# Mutating a minibinder against a HEPN domain protein

A tryptophan juts from a glycine-rich helical stretch of the target, a HEPN domain-containing protein from the TACK group. A 63-residue minibinder is modelled against this site.

Target: MGNPSHHAKIAEENFRGALAELENGRFSNVGLLCLRALEQMIEACASKEHLHFHEHPRIAHMDRRSWLKAHHPDLLVIWDQLWGIYGALGYGGQNGERAEQALTMLKKCLGELSKREKIEIGGL

Starting binder: SLRIDLDDPRVREFVRAFTKEHFADDAEEAIKNFARARDNESDPTMAGFYELLVEELRELLAA

This is the structural model for those sequences.
């Protein structure tokens, strides 16, 4: 199961995957991969405290959101907007502007978490 | 712009399930964030989608 570096590696892989999907015009995949990247980064941060939300998948996303609100409340708006964009891209089809918005917000959030939590993630 | 038919009842059903699954434990904060996103949005379809999120979250609080 995960330690900080394991989850950070998966976060980086999902972030790089989102960039690749954007380049290839698969915009709904960008939304999904942005969420996966942020979830994995939260798991990396939480695993320093031996919290592993992944093990309870039914409530994991609410637990991840609650963790983010408790530890980095100013970043919670990014979490909510990424979920909103994911929903819109999943229902509304292909929209490059929304995919680019999601990636821009994700890069900001990952950068802040990396700095605050001292967890390295490449590609930023 | 996004191509979402905001009058399609399946969109509202999706938004209802989606908000209950992801935001039910903190609907008040989610409302604030989605209302802000709606107000700053220049695309009327995306603004309308944010408004549906706000409406369904308000219904969760009222229940």
């Amino acid at each position: 199961m995960g330690n900080p570096s394991h989850h950070a590696k998966i976060a980086e892989e999902n972030f790089r995957g989102a960039l690749a999907e954007l380049e290839n015009g698969r915009f709904s995949n960008v939304g999904l991969l942005c969420l996966r990247a942020l979830e994995q980064m939260i798991e990396a941060c939480a695993s320093k405290e031996h919290l592993h939300f992944h093990e309870h998948p039914r409530i994991a996303h609410m637990d991840r959101r609650s963790w983010l609100k408790a530890h980095h409340p100013d970043l919670l708006v990014i979490w909510d907007q990424l979920w909103g964009i994911y929903g819109a891209l999943g229902y509304g089809g292909q929209n490059g502007e929304r995919a680019e918005q999601a990636l821009t917000m994700l890069k900001k959030c990952l950068g802040e978490l990396s700095k605050r939590e001292k967890i390295e993630i490449g590609g930023l | 712009s996004l191509r979402i038919d905001l009058d399609d009842p399946r969109v509202r059903e999706f938004v209802r399930a989606f908000t209950k699954e992801h935001f039910a434990d903190d609907a008040e904060e989610a409302i604030k964030n989605f209302a802000r996103a709606r107000d700053n949005e220049s695309d009327p379809t995306m603004a309308g989608f944010y408004e549906l999120l706000v409406e369904e979250l308000r219904e969760l609080l009222a229940a």

All structures and outcomes come from computer prediction, not measurement. Each mutant alters the binder and is compared with the working design, the best so far, which changes only where stated.

## I4->A, E21->Q, D43->E

Do these mutations make a better binder? No, a far worse one is predicted. In its loop, A4 keeps target Y91 but loses A88 and G92, plausibly because alanine is too short. The hydrogen bond to target H61 passes from binder position 21 to H22, and E43 stays peripheral.

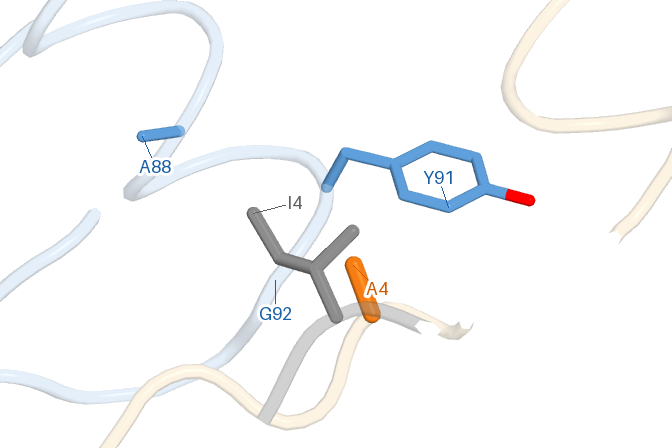
I4->A beside target A88, Y91 and G92, with the old side chain gray, the new one orange and target residues blue. These views use one predicted model apiece and draw its polar contacts as dashes; the text counts only contacts that most of the models share.

## F23->M, N33->W, E41->W

Keep, cut or indifferent? Cut; predicted binding worsens sharply. Binder F23 had rested against target R65, D80 and W83, N33 had hydrogen-bonded to D80, and E41 had paired with R98. The mutant cannot be placed reliably, leaving the cause open.

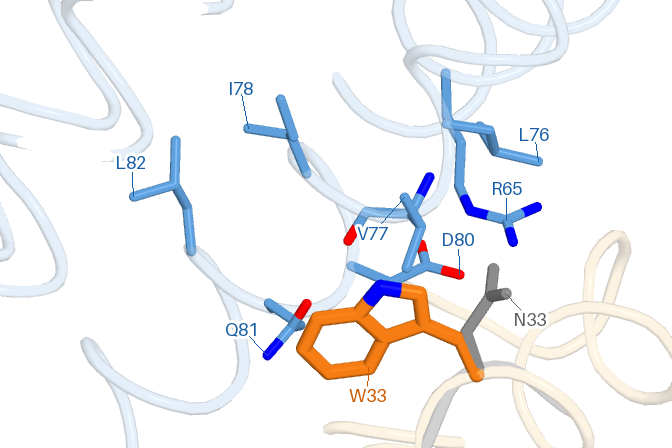
N33->W laid onto the earlier pose, near target R65, V77, D80 and Q81.

## R10->K, R36->I

Is this mutant worse at binding? No, it is predicted to be better, and becomes the working design. In helix 1, K10 only grazes target Y91, as arginine did, while I36 in helix 2 makes no lasting contact. The contacts do not explain the gain.

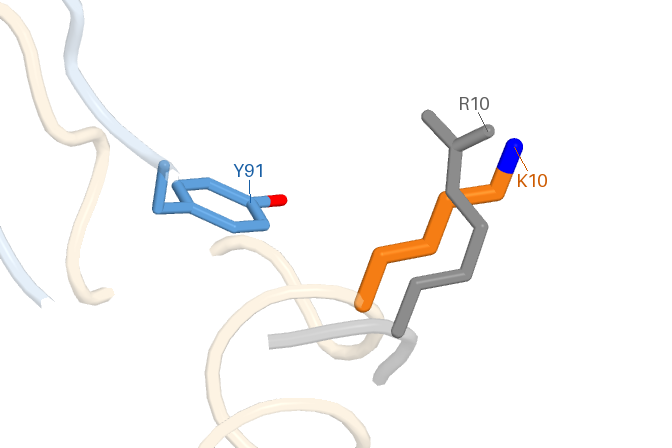
R10->K near target Y91.

## K10->F, E41->H

Gain, loss or wash? A large predicted loss. Histidine removes the loop acid that paired with target R98, and phenylalanine replaces a peripheral charge. Without a trustworthy pose, neither can be singled out.

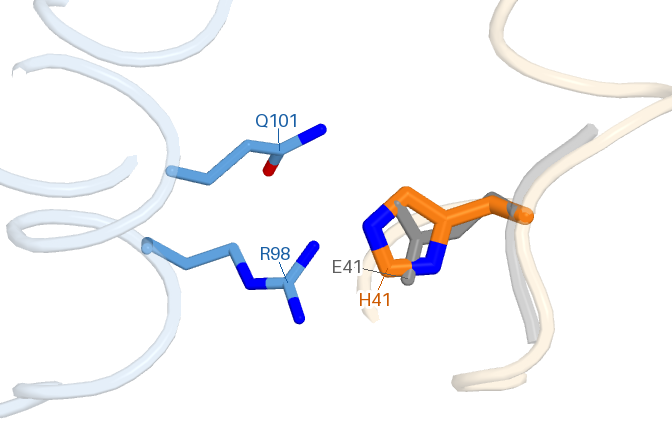
E41->H laid onto the earlier pose, near target R98 and Q101.

## L2->F, F18->D

Does the target get a stronger partner? No, an equivalent one in the model, so the working design stands. F2 reaches beyond target N95 to A88, L89 and R98, while D18 gives up helix 1's packing against W83, Y86 and G87. The effects may cancel.

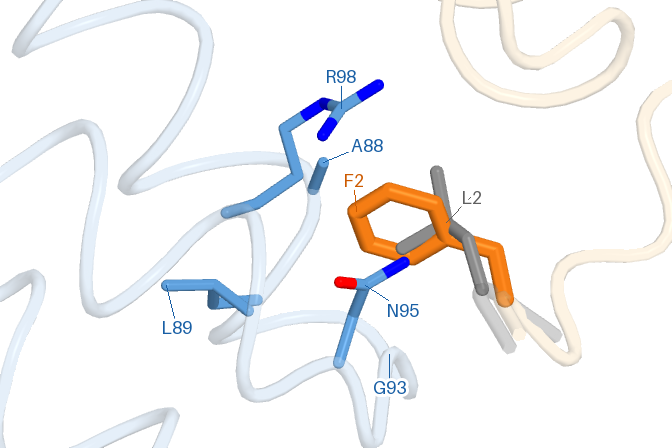
L2->F among target A88, L89, N95 and R98.

## R3->N, F14->Y

Does this pair improve the binder? Yes, the prediction improves, and both mutations enter the working design. Y14 keeps its ring against target G87 and Y91 and adds a hydrogen bond to the G87 backbone, which glycine leaves accessible. That bond plausibly helps, although binder D43 also gains a salt bridge to target R98. N3 remains marginal.

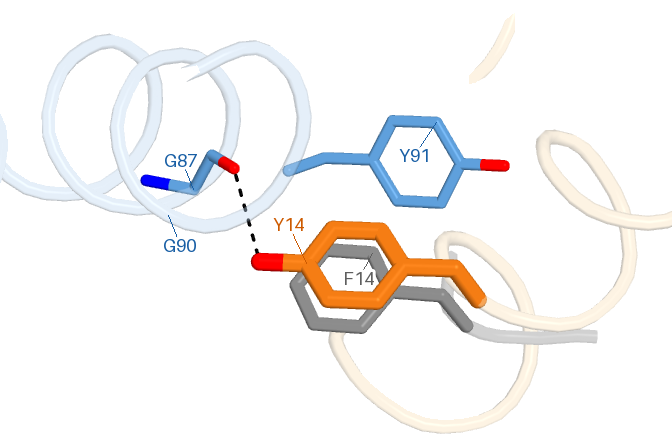
F14->Y beside target G87, G90 and Y91.

## A24->P, D25->L, Y50->F

What is the call here? Cut; modelled binding is much worse. Loop residues P24 and L25 both touch target M62, and F50 in helix 3 settles against G84. However, binder F23 loses target R65, and the D43 bridge to target R98 breaks. Proline may distort the loop.

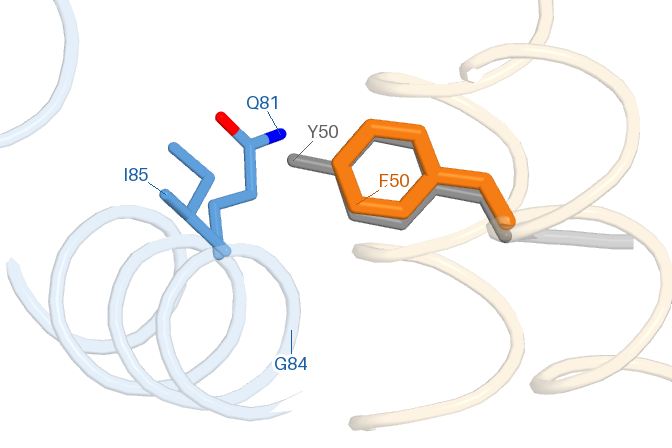
Y50->F near target Q81, G84 and I85.

## F23->Y, E41->W

Is this mutant the poorer binder? Yes, it is predicted to be worse. Y23 adds a hydrogen bond to target D80, while W41 trades the R98 salt bridge for packing against target I85, R98 and Q101. The added contacts may not repay the lost charge.

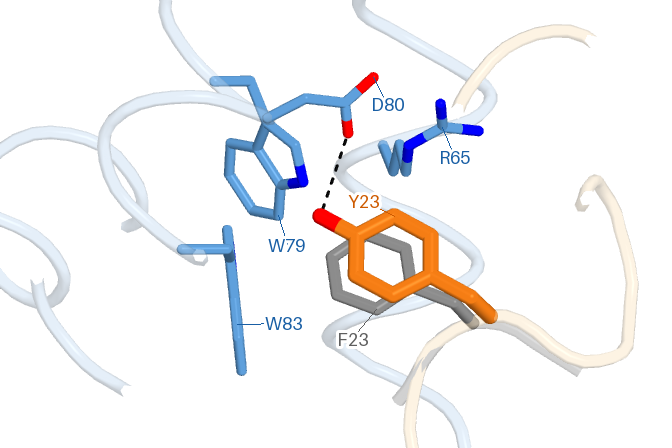
F23->Y among target R65, W79, D80 and W83.

## F18->W, D25->N, F49->A

Is this a gain, a loss or a wash? A predicted loss. W18 hydrogen-bonds to the target's W83 backbone but leaves Y86, and N25 stays on M62. A49 removes the helix 3 ring that covered target G87 and A88, probably leaving that shallow surface poorly filled.

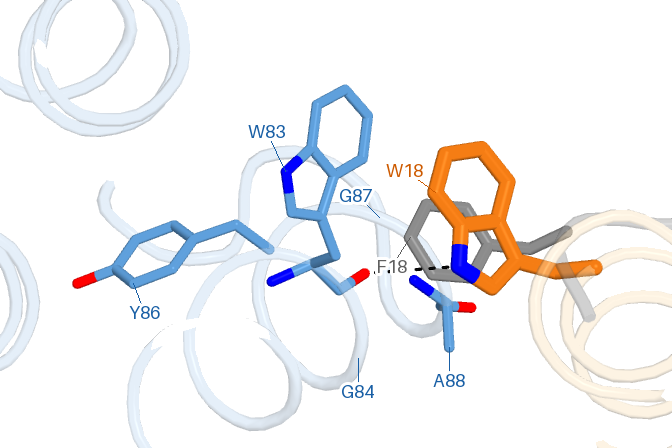
F18->W against target W83, Y86, G87 and A88.

## I4->L, D25->A, E29->D

Would this give the target a stronger partner? No, a weaker one is expected. L4 keeps target Y91 but loses A88 and G92, as alanine did, suggesting that isoleucine's shape suits this pose. A25 stays on target M62. D29 gains a salt bridge to target K69, while D43 loses its bridge to R98.

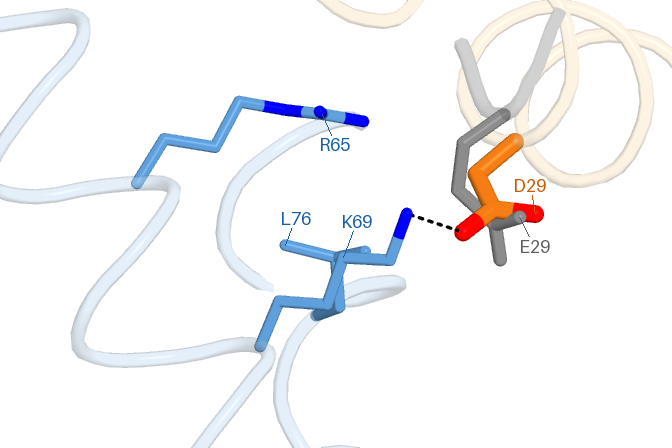
E29->D near target R65, K69 and L76.

## D25->A, E41->S

Do these smaller side chains make a better binder? No, a much worse one, by prediction. A25 now merely brushes target M62, and S41 loses the R98 salt bridge with no steady contact in exchange. Removing acids near the target's arginines may be the cost.

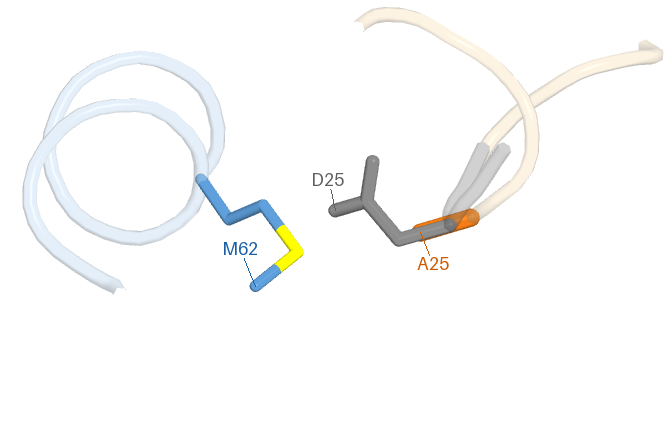
D25->A near target M62.

## V11->L, N33->W

Should this pair be kept? No; computed binding falls steeply. L11 stays against target Y91. W33 lies against target R65 and D80 without asparagine's hydrogen bond, while binder F23 and D26 lose their packing with R65. The rigid indole may crowd its neighbours.

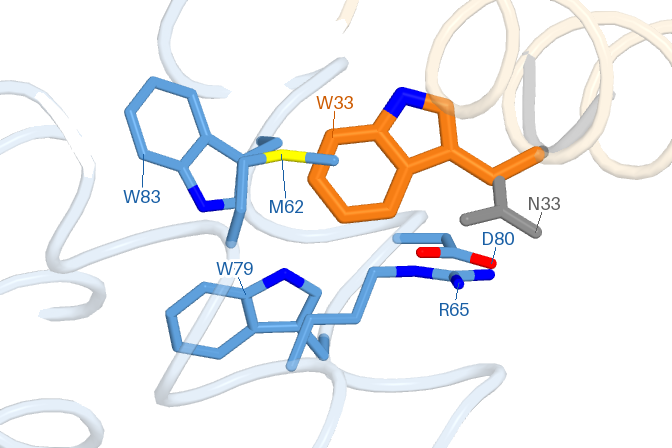
N33->W near target R65, D80 and W83, with the old binder laid onto the new pose.

## L2->T, F49->I

Does this mutant bind worse? Yes, far worse in the prediction. L2 had touched target N95 and R98, and F49 had covered G87 and A88. Shorter, beta-branched replacements may fill these spots badly, but no dependable pose emerges to show it.

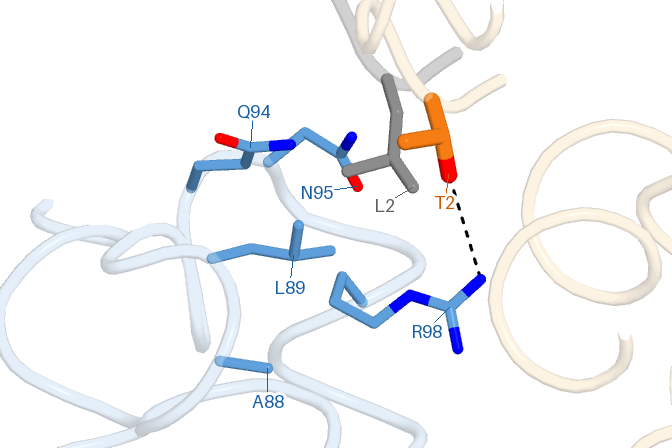
L2->T near target A88, N95 and R98.

## V11->F, M46->W

Gain, loss or wash for these aromatics? A heavy predicted loss. F11 adds a backbone hydrogen bond with target Y91, and W46 in helix 3 retains methionine's partners, target I85, A88 and R98. Yet binder L2, I4 and F23 each lose packing, so the bulk may disturb the wider fit.

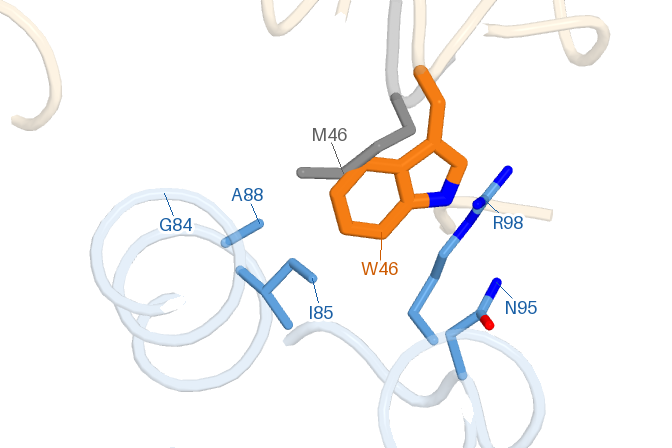
M46->W against target I85, A88 and R98.

## L2->I, M46->L

Do these swaps offer the target a stronger partner? No, a far weaker one is predicted. I2 exchanges target R98 for G93, and L46 keeps R98 but loses I85 and A88. Methionine's slim, flexible chain may fit here better than either leucine or tryptophan.

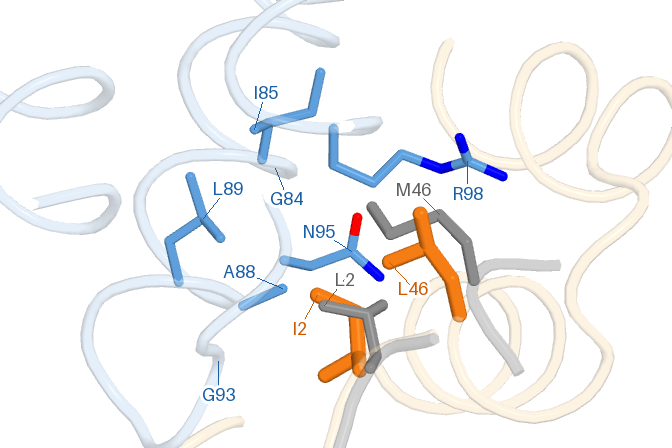
L2->I and M46->L near target I85, A88, G93, N95 and R98.

## E29->A, N33->D

Is the binder better for these changes? No, it is modelled as much worse. A29 abandons target K69 and L76. D33 forms a salt bridge with target R65 but puts its negative charge beside D80, where asparagine had hydrogen-bonded, so repulsion is a likely contributor.

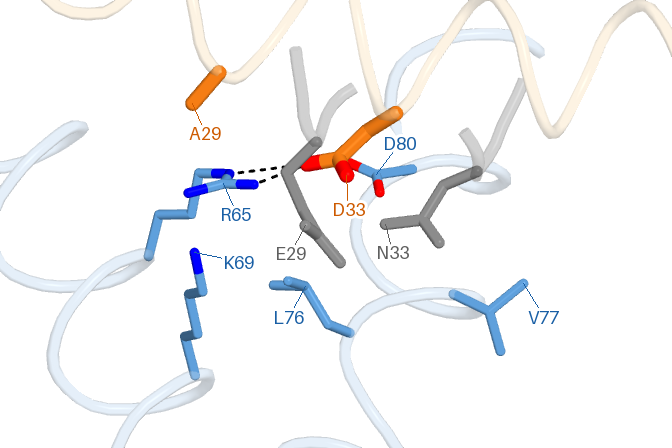
N33->D and E29->A near target R65, K69, L76 and D80.

## K10->R, Y14->F, I36->K

Keep, cut or indifferent on these? Cut; predicted binding worsens. R10 and K36 make little or no contact. F14 still touches target G87 and Y91, but the G87 hydrogen bond disappears, as does D43's bridge to target R98. This supports a role for the tyrosine hydroxyl without isolating it.

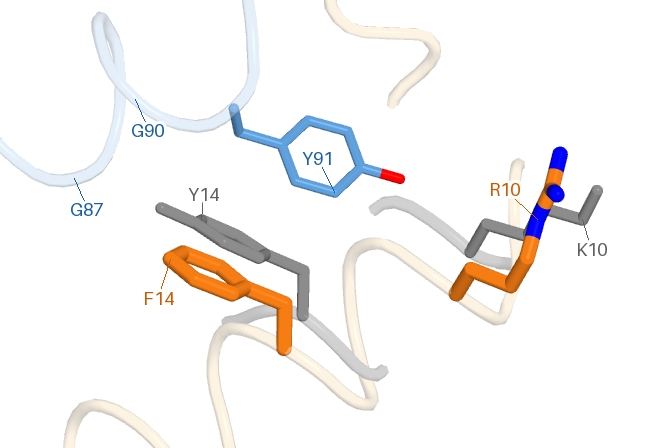
Y14->F and K10->R near target G87, G90 and Y91.

## N33->M, E41->D, F49->H

Is this mutant worse than the working design? No, it is predicted to be better, and it takes over. The pose shifts. M33 trades the hydrogen bond to target D80 for packing against R65, D80 and W83. H49 still covers target G87 and A88 and adds hydrogen bonds to Y91 and the G84 and A88 backbones. D41 gives up target R98, which binder D43 still pairs with. Histidine's polar ring plausibly suits the exposed backbone, but the three mutations share the credit.

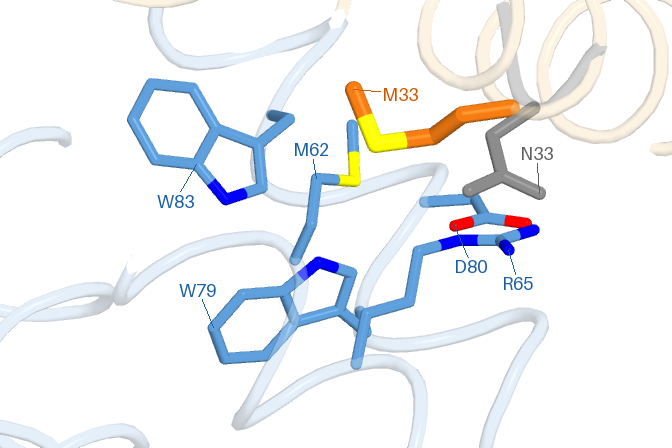
N33->M near target R65, D80 and W83, with the old binder laid onto the new pose.

## What this target wants

The best design carries R3->N, R10->K, F14->Y, N33->M, R36->I, E41->D and F49->H. Its interface is confidently modelled, and its predicted binding is far better than the starting binder's.

Final binder: SLNIDLDDPKVREYVRAFTKEHFADDAEEAIKMFAIARDNDSDPTMAGHYELLVEELRELLAA

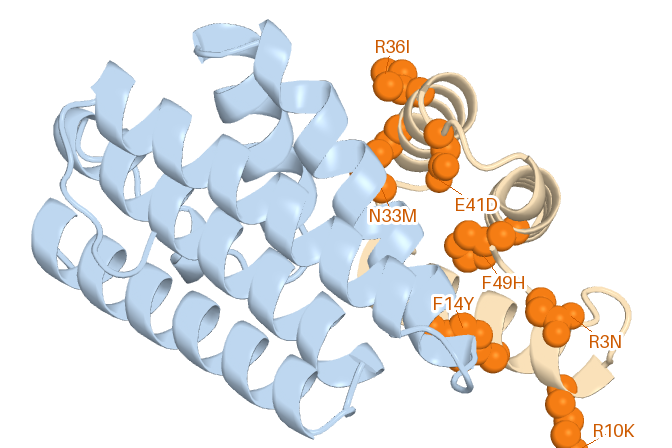
The final complex, with the target pale blue, the binder pale orange and side chains that differ from the start as orange spheres.

The predictions favor covering the target's stretch from W83 to Y91 with rings, especially ones that can hydrogen-bond to its backbone, as binder Y14 and H49 do. Binder L2, I4, V11 and V15 surround target Y91 with aliphatic side chains, while F18, H22, F23 and F34 gather around target W83.

They also favor flexible methionines at binder positions 33 and 46, and acids at the edges, where binder D25 meets target R58 and D43 meets R98. Position 41 stays acidic in every improvement, though its salt bridge appears dispensable.

Because mutations come in groups, the warnings are inferences. The predictions disfavor tryptophan at binder positions 33, 41 and 46, an acid at 33 beside target D80, enlarging V11, replacing I4 with alanine or leucine, and removing the ring at 49.